How does a small helical protein grip a surface made partly of strands and partly of loops? Loops offer backbone groups for hydrogen bonding but are costly to hold still, while nonpolar side chains need partners of matching shape. This site, on a surface-adhesin protein E-like domain-containing protein from a Betaproteobacteria bacterium, posed both problems. All structures and outcomes described here were predicted by a structural model and remain unverified by experiment.

The target sequence was: MKRLHRCLPVAMCVGLASSVALADWLRIDHAAAQNTEHHLNMATVKQTGPMSIYRQVQVLTQGAAVKKPSVASVVSLYEYDCMSAKWRMLESAGFSLPWGEGDKVVLSARSTSPPDWQTLPDTALGQPAVDLLCPSGKDD

The starting minibinder, of 90 residues, was: MTEKEKELYKKLLVSFLRFYYQAEKGEELSKEELEKKAEEIMEKNKPSEVLKFIDEYVDVDFLVFLVEQNFGIAQSKEEVEEFFKKYKNQ

Co-folded model of the target and the binder:
């Protein structure tokens, strides 16, 4: 008989838990203006901070090249303060293959002290990301 | 070099140095350390030598990404390309 089994292999079962979270990439950037694309991993969104006002999220960036070392994609963990409209980068790593695969190189290590908050960028990583991650505040 | 070009140059160099020290040396430098190193490099070296060094490691698209990540501003790729064209081969 033909292949009738469509069981997804349990890829990346690592150590502690057998659960596998599939990436839920949502593009948040212009596709045509530059060769660089950004994707939020909606499966990684975490509510943190006082009164659950912060949002942590992984963002994949790819389409740009690092020549030494070879980096085809970058995964960064950002945190957004939905109340004050500020953001910060908690960590970042480069990967030798697209989509956060291949060999890893640390680009910014997670610190025991969180970085200072910064004003939102004037890019797709700014207000467009807030619109997806933060509750809609209907002012007035 | 105009004041606008010096401002761009410093943004590019600070952003690149953050990447370089982490990726090549395993060191995460503070903002103050990065700015001090950038100023020292800009004072002691010709821009052409610095831009050739940067170009060995990253393309312009990645450098633009680093600026946007580090400073939270949109950075024109065309401005960076024109800056490299003007100063890299002097």

Each variant was built on, and compared with, the best design so far, called the baseline.

The first variant, p.Ala23Leu with p.Glu28Gln, was expected to be a stronger binder and became the baseline. In helix 1, Ala23 had only grazed target Pro69, whereas the longer leucine rested against it. Loop residue 28, previously marginal, gained packing and a hydrogen bond to the backbone of target Ala109. Either mutation could have helped.

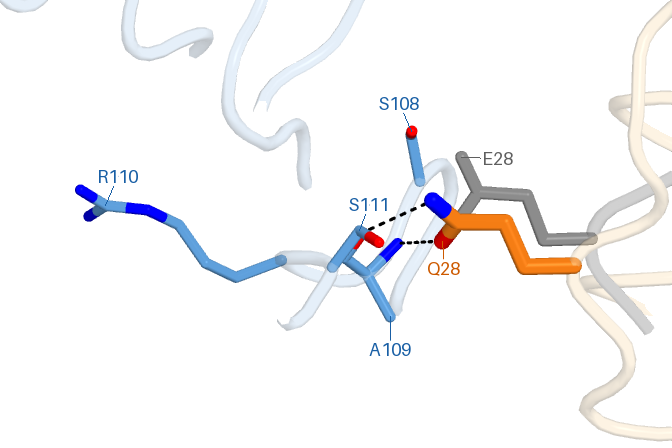
The p.Glu28Gln mutation near target Ser108 and Ala109, with the old side chain gray, the new one orange and target residues blue. In every panel, a dashed line is a polar contact in that particular model; the description keeps to bonds found in a majority of the models.

Combining p.Asp55Asn with p.Asp59Leu gave what was expected to be a far weaker binder. Asp55, in helix 3, had formed a salt bridge with target Lys67, and loop residue Asp59 had hydrogen-bonded to the backbone of target Ala65. The variant could not be placed reliably, perhaps because both carboxylates facing this target loop were gone.

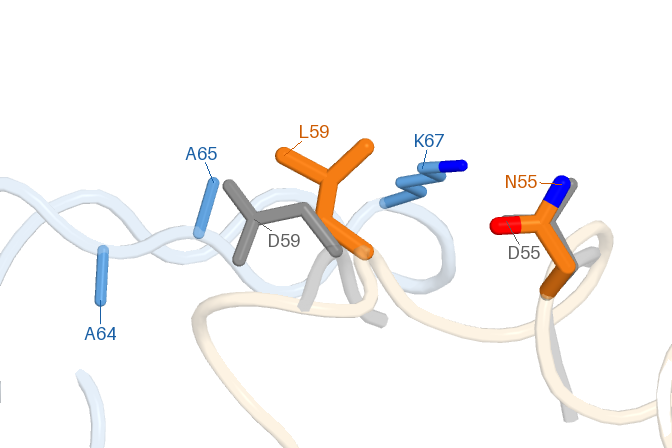
The p.Asp55Asn and p.Asp59Leu mutations, overlaid on the baseline pose beside target Ala64, Ala65 and Lys67.

With p.Glu56His and p.Glu68Arg, a much weaker binder was also expected. Glu56 in helix 3 had paired with target Lys68, and Glu68 in helix 4 had lain against target Thr123. No dependable binding geometry emerged; the lost charge pair and the long, positive arginine were both possible causes.

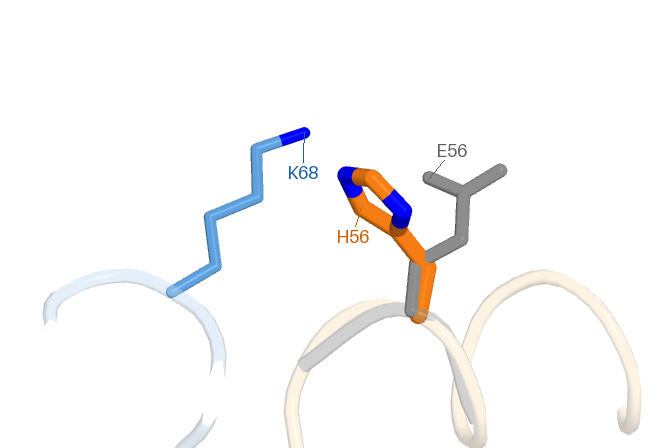
The p.Glu56His mutation, superimposed on the baseline pose near target Lys68.

The variant carrying p.Gln22Pro and p.Phe65Leu was expected to be a weaker binder. Gln22 had contacted target Val106, Leu107 and Ser108, but proline only brushed Leu107 and may have strained helix 1. In helix 4, Phe65 had spanned target His38, Thr61 and Val74, of which the smaller leucine kept only Thr61.

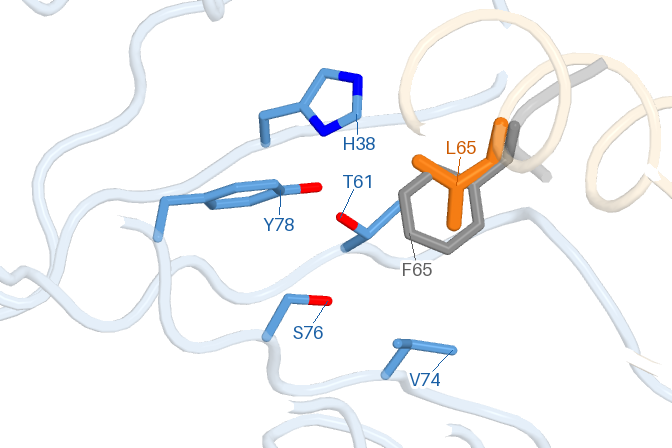
The p.Phe65Leu mutation among target His38, Thr61 and Val74.

Next came p.Glu68Pro with p.Lys77Arg, expected to be a far stronger binder and adopted as the baseline. The contacts did not explain the gain. Firm packing of Glu68 on target Thr123 gave way to glancing contacts with target Trp87, Gln118, Pro121 and Thr123. In helix 5, Lys77 had skimmed target Asn35, and arginine found no lasting partner at this stage.

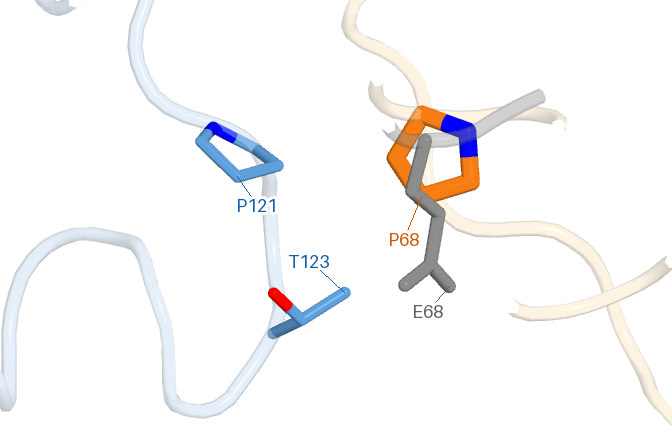
The p.Glu68Pro mutation beside target Pro121 and Thr123.

After p.Lys31Leu, the design was expected to bind about as well as before, so the baseline stood. Neither side chain at this helix 2 position engaged the target steadily, which probably explained why removing the charge mattered little.

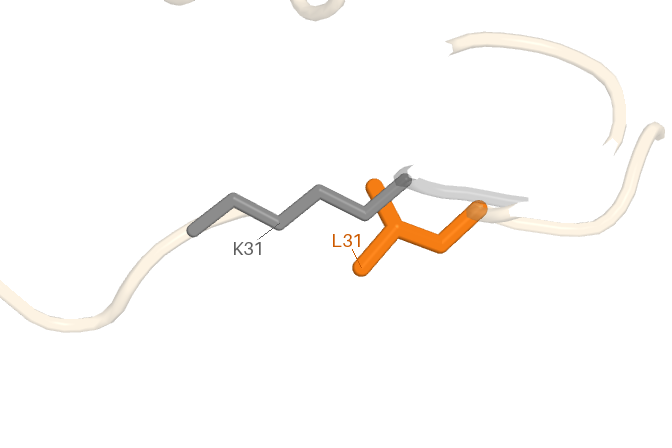
The p.Lys31Leu mutation, with no target residue near enough to draw.

A far weaker binder was expected from p.Asp59Leu with p.Glu78Pro, and its placement was uncertain. Leucine could not have replaced the side-chain hydrogen bond from Asp59 to the backbone of target Ala65. Glu78 had no stable target partner, although proline might have altered helix 5.

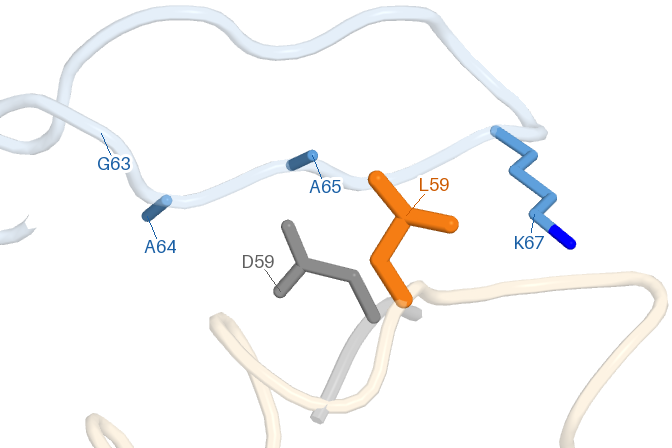
The p.Asp59Leu mutation near target Ala64, Ala65 and Lys67.

Together, p.Leu23Phe and p.Glu78His were expected to make a much weaker binder. No convincing complex was obtained. Leu23 had fitted against target Pro69, where a rigid aromatic ring may have been too large, though an indirect effect from binder position 78 could not be excluded.

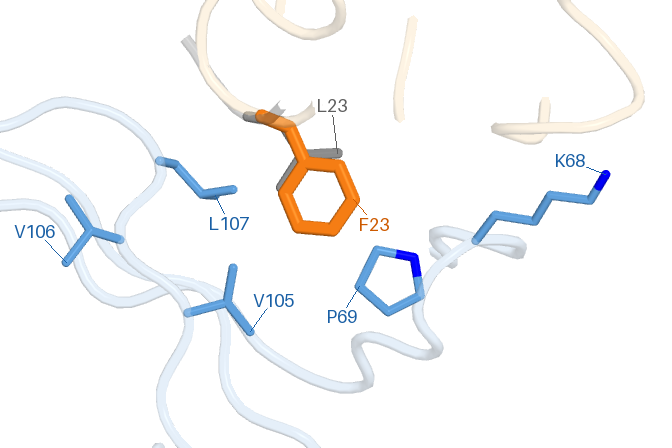
The p.Leu23Phe mutation near target Pro69, Val105 and Leu107.

The single mutant p.Gly72Leu was expected to be a far weaker binder, and it lacked a well-defined position on the target. This loop glycine had lightly touched target Thr119, Leu120 and Pro121. Glycine allows close approaches and unusual backbone angles, and leucine plausibly prevented one or both.

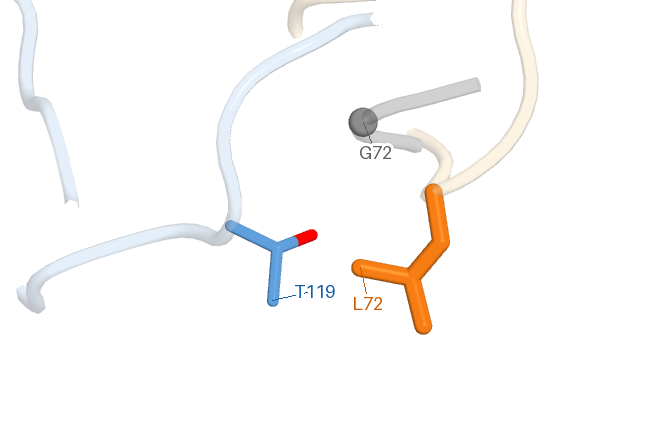
The p.Gly72Leu mutation, laid onto the baseline pose near target Thr119.

Pairing p.Gln22Met with p.Phe62Trp likewise left a design expected to be a much weaker binder. Gln22 had rested on target Leu107 and Ser108, and Phe62, in helix 4, on target Ala64, Ala65 and Val66. The larger indole may not have fitted that loop, but without a trustworthy complex or separate mutants, the cause stayed open.

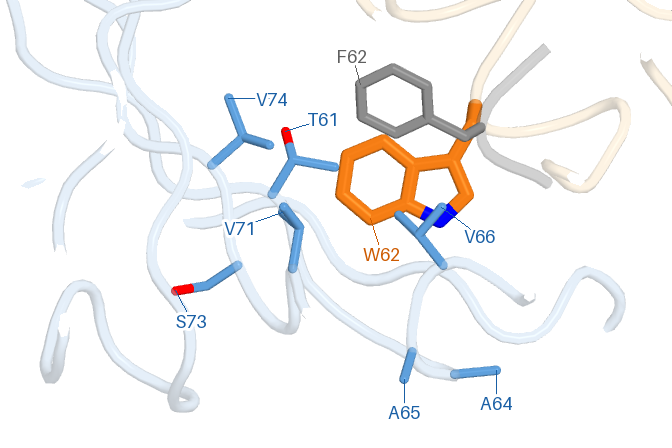
The p.Phe62Trp mutation among target Ala64, Ala65, Val66 and Val74.

For p.Asp61Ile with p.Glu78Lys, the expectation was a far weaker binder. Asp61, early in helix 4, had leaned on target Ala64, and the new contacts could not be assigned. Aspartate often stabilizes a helix's first turn, a role that branched isoleucine fills poorly. The charge reversal at binder position 78 could also have contributed.

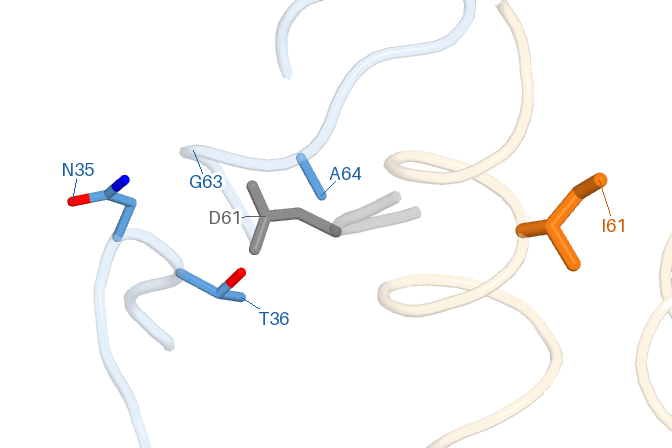
The p.Asp61Ile mutation, overlaid on the baseline pose near target Asn35 and Ala64.

When p.Phe19Ile accompanied p.Asp61Ile, a much weaker binder was again expected, with no settled docking arrangement. Phe19 in helix 1 had reached target Val66, which the shorter isoleucine might have missed. The repeated loss cast suspicion on binder Ile61 without isolating it.

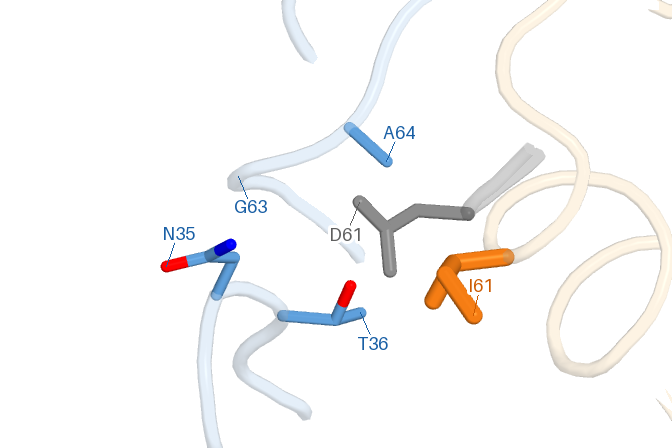
The p.Asp61Ile mutation beside target Asn35, Thr36, Gly63 and Ala64.

The combination of p.Asp59Phe and p.Phe62Ile was expected to be a far weaker binder, and its bound geometry remained unresolved. It removed both the carboxylate that bonded to target Ala65 and the ring covering target Ala64 to Val66. A new ring at binder position 59 apparently did not compensate.

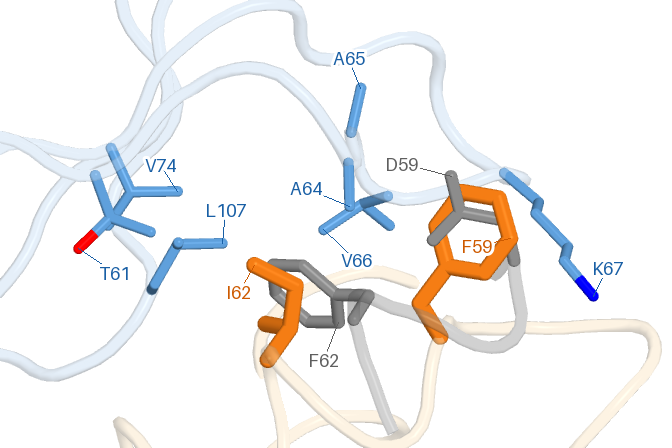
The p.Asp59Phe and p.Phe62Ile mutations around target Ala64, Ala65 and Val66.

With p.Asp55Glu and p.Phe65Leu, the design was expected to be a much weaker binder. Glu55 kept the backbone hydrogen bond to target Lys67 but lost the salt bridge, suggesting that side-chain length mattered as well as charge. Leu65 again gave up target His38 and Val74. A salt bridge gained between binder Glu56 and target Lys68 did not offset these losses.

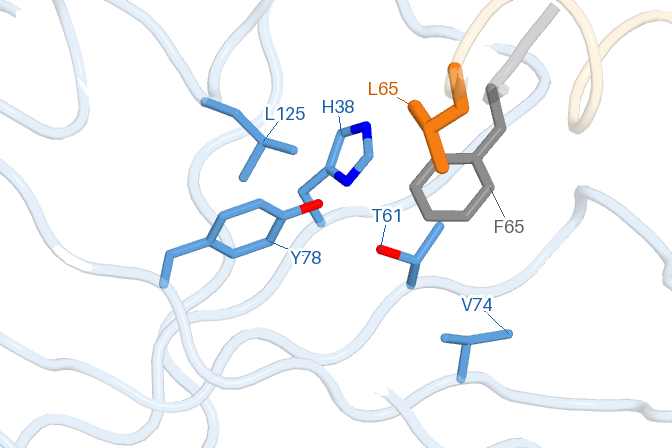
The p.Phe65Leu mutation near target His38, Thr61, Val74 and Tyr78.

On its own, p.Gln28Asn was expected to yield a stronger binder, and it entered the baseline. The shorter amide lost the hydrogen bond to target Ala109 and merely grazed target Ser108. Elsewhere, however, binder Gln69 settled against target Trp87, so the benefit may have come from a small shift in how the binder sat.

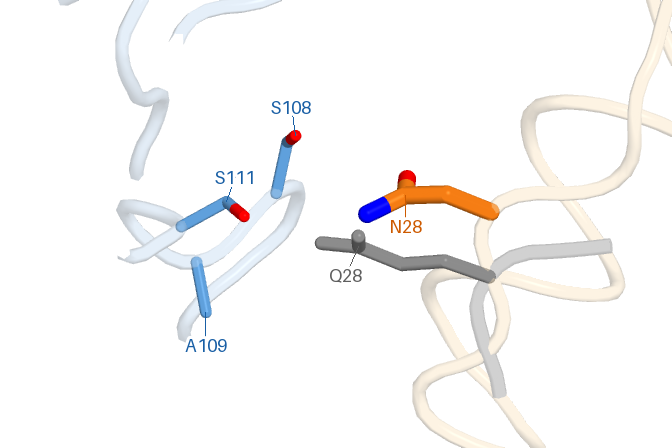
The p.Gln28Asn mutation beside target Ser108, Ala109 and Ser111.

The p.Val58Ala variant was expected to be a far weaker binder. This loop valine had packed against target Val66, which alanine scarcely reached. Binder Phe19 and Gln22 gained contacts around target Leu107, but binder Pro68 and Gln69 lost their packing on target Thr123 and Trp87, and binder Gly72 lost a backbone hydrogen bond to target Asp122. Removing a small nonpolar support seemed to have tilted the whole interface.

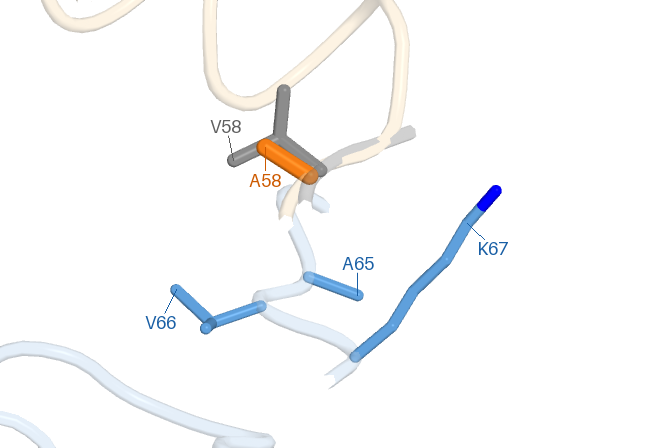
The p.Val58Ala mutation near target Ala65, Val66 and Lys67.

The best design overall carried p.Ala23Leu, p.Glu28Asn (by way of glutamine), p.Glu68Pro and p.Lys77Arg. It was expected to be a far stronger binder than the start, and its interface was predicted with confidence.

Its sequence was: MTEKEKELYKKLLVSFLRFYYQLEKGENLSKEELEKKAEEIMEKNKPSEVLKFIDEYVDVDFLVFLVPQNFGIAQSREEVEEFFKKYKNQ

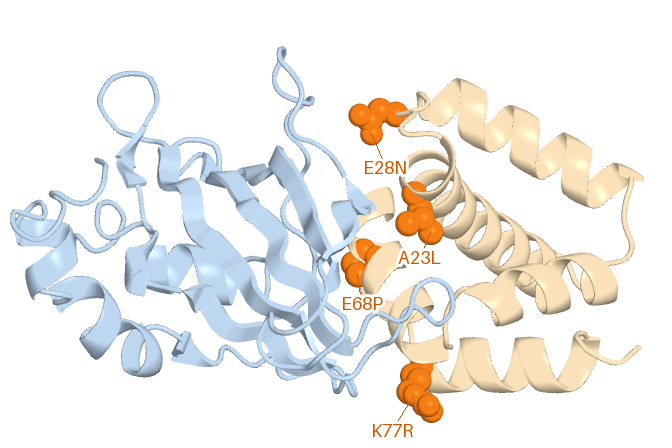
The final complex, with the target pale blue, the binder pale orange and side chains that differ from the start as orange spheres.

The predictions favored a binder that followed the target's Ala64 to Lys68 loop closely. Binder Tyr57 and Asp59 paired with its backbone, short carboxylates at binder positions 55 and 59 added polar contacts, and binder Phe19, Val58 and Phe62 surrounded target Val66. On the strands, an aromatic ring at binder position 65 covered target His38 and Thr61, while the binder's Gln69 hydrogen-bonded to target Tyr78 and lay against Trp87. Around this core, the preferred binder had a medium-sized aliphatic residue at 23, a short amide at 28, proline at 68, glycine at 72 and arginine at 77, which finally rested on target Asn35.

The clearest changes to avoid were shrinking binder Val58 and enlarging Gly72, each tested alone. Paired mutations also argued, less directly, against replacing binder aspartates 55, 59 and 61, exchanging phenylalanines 19, 62 and 65, or putting a ring at position 23.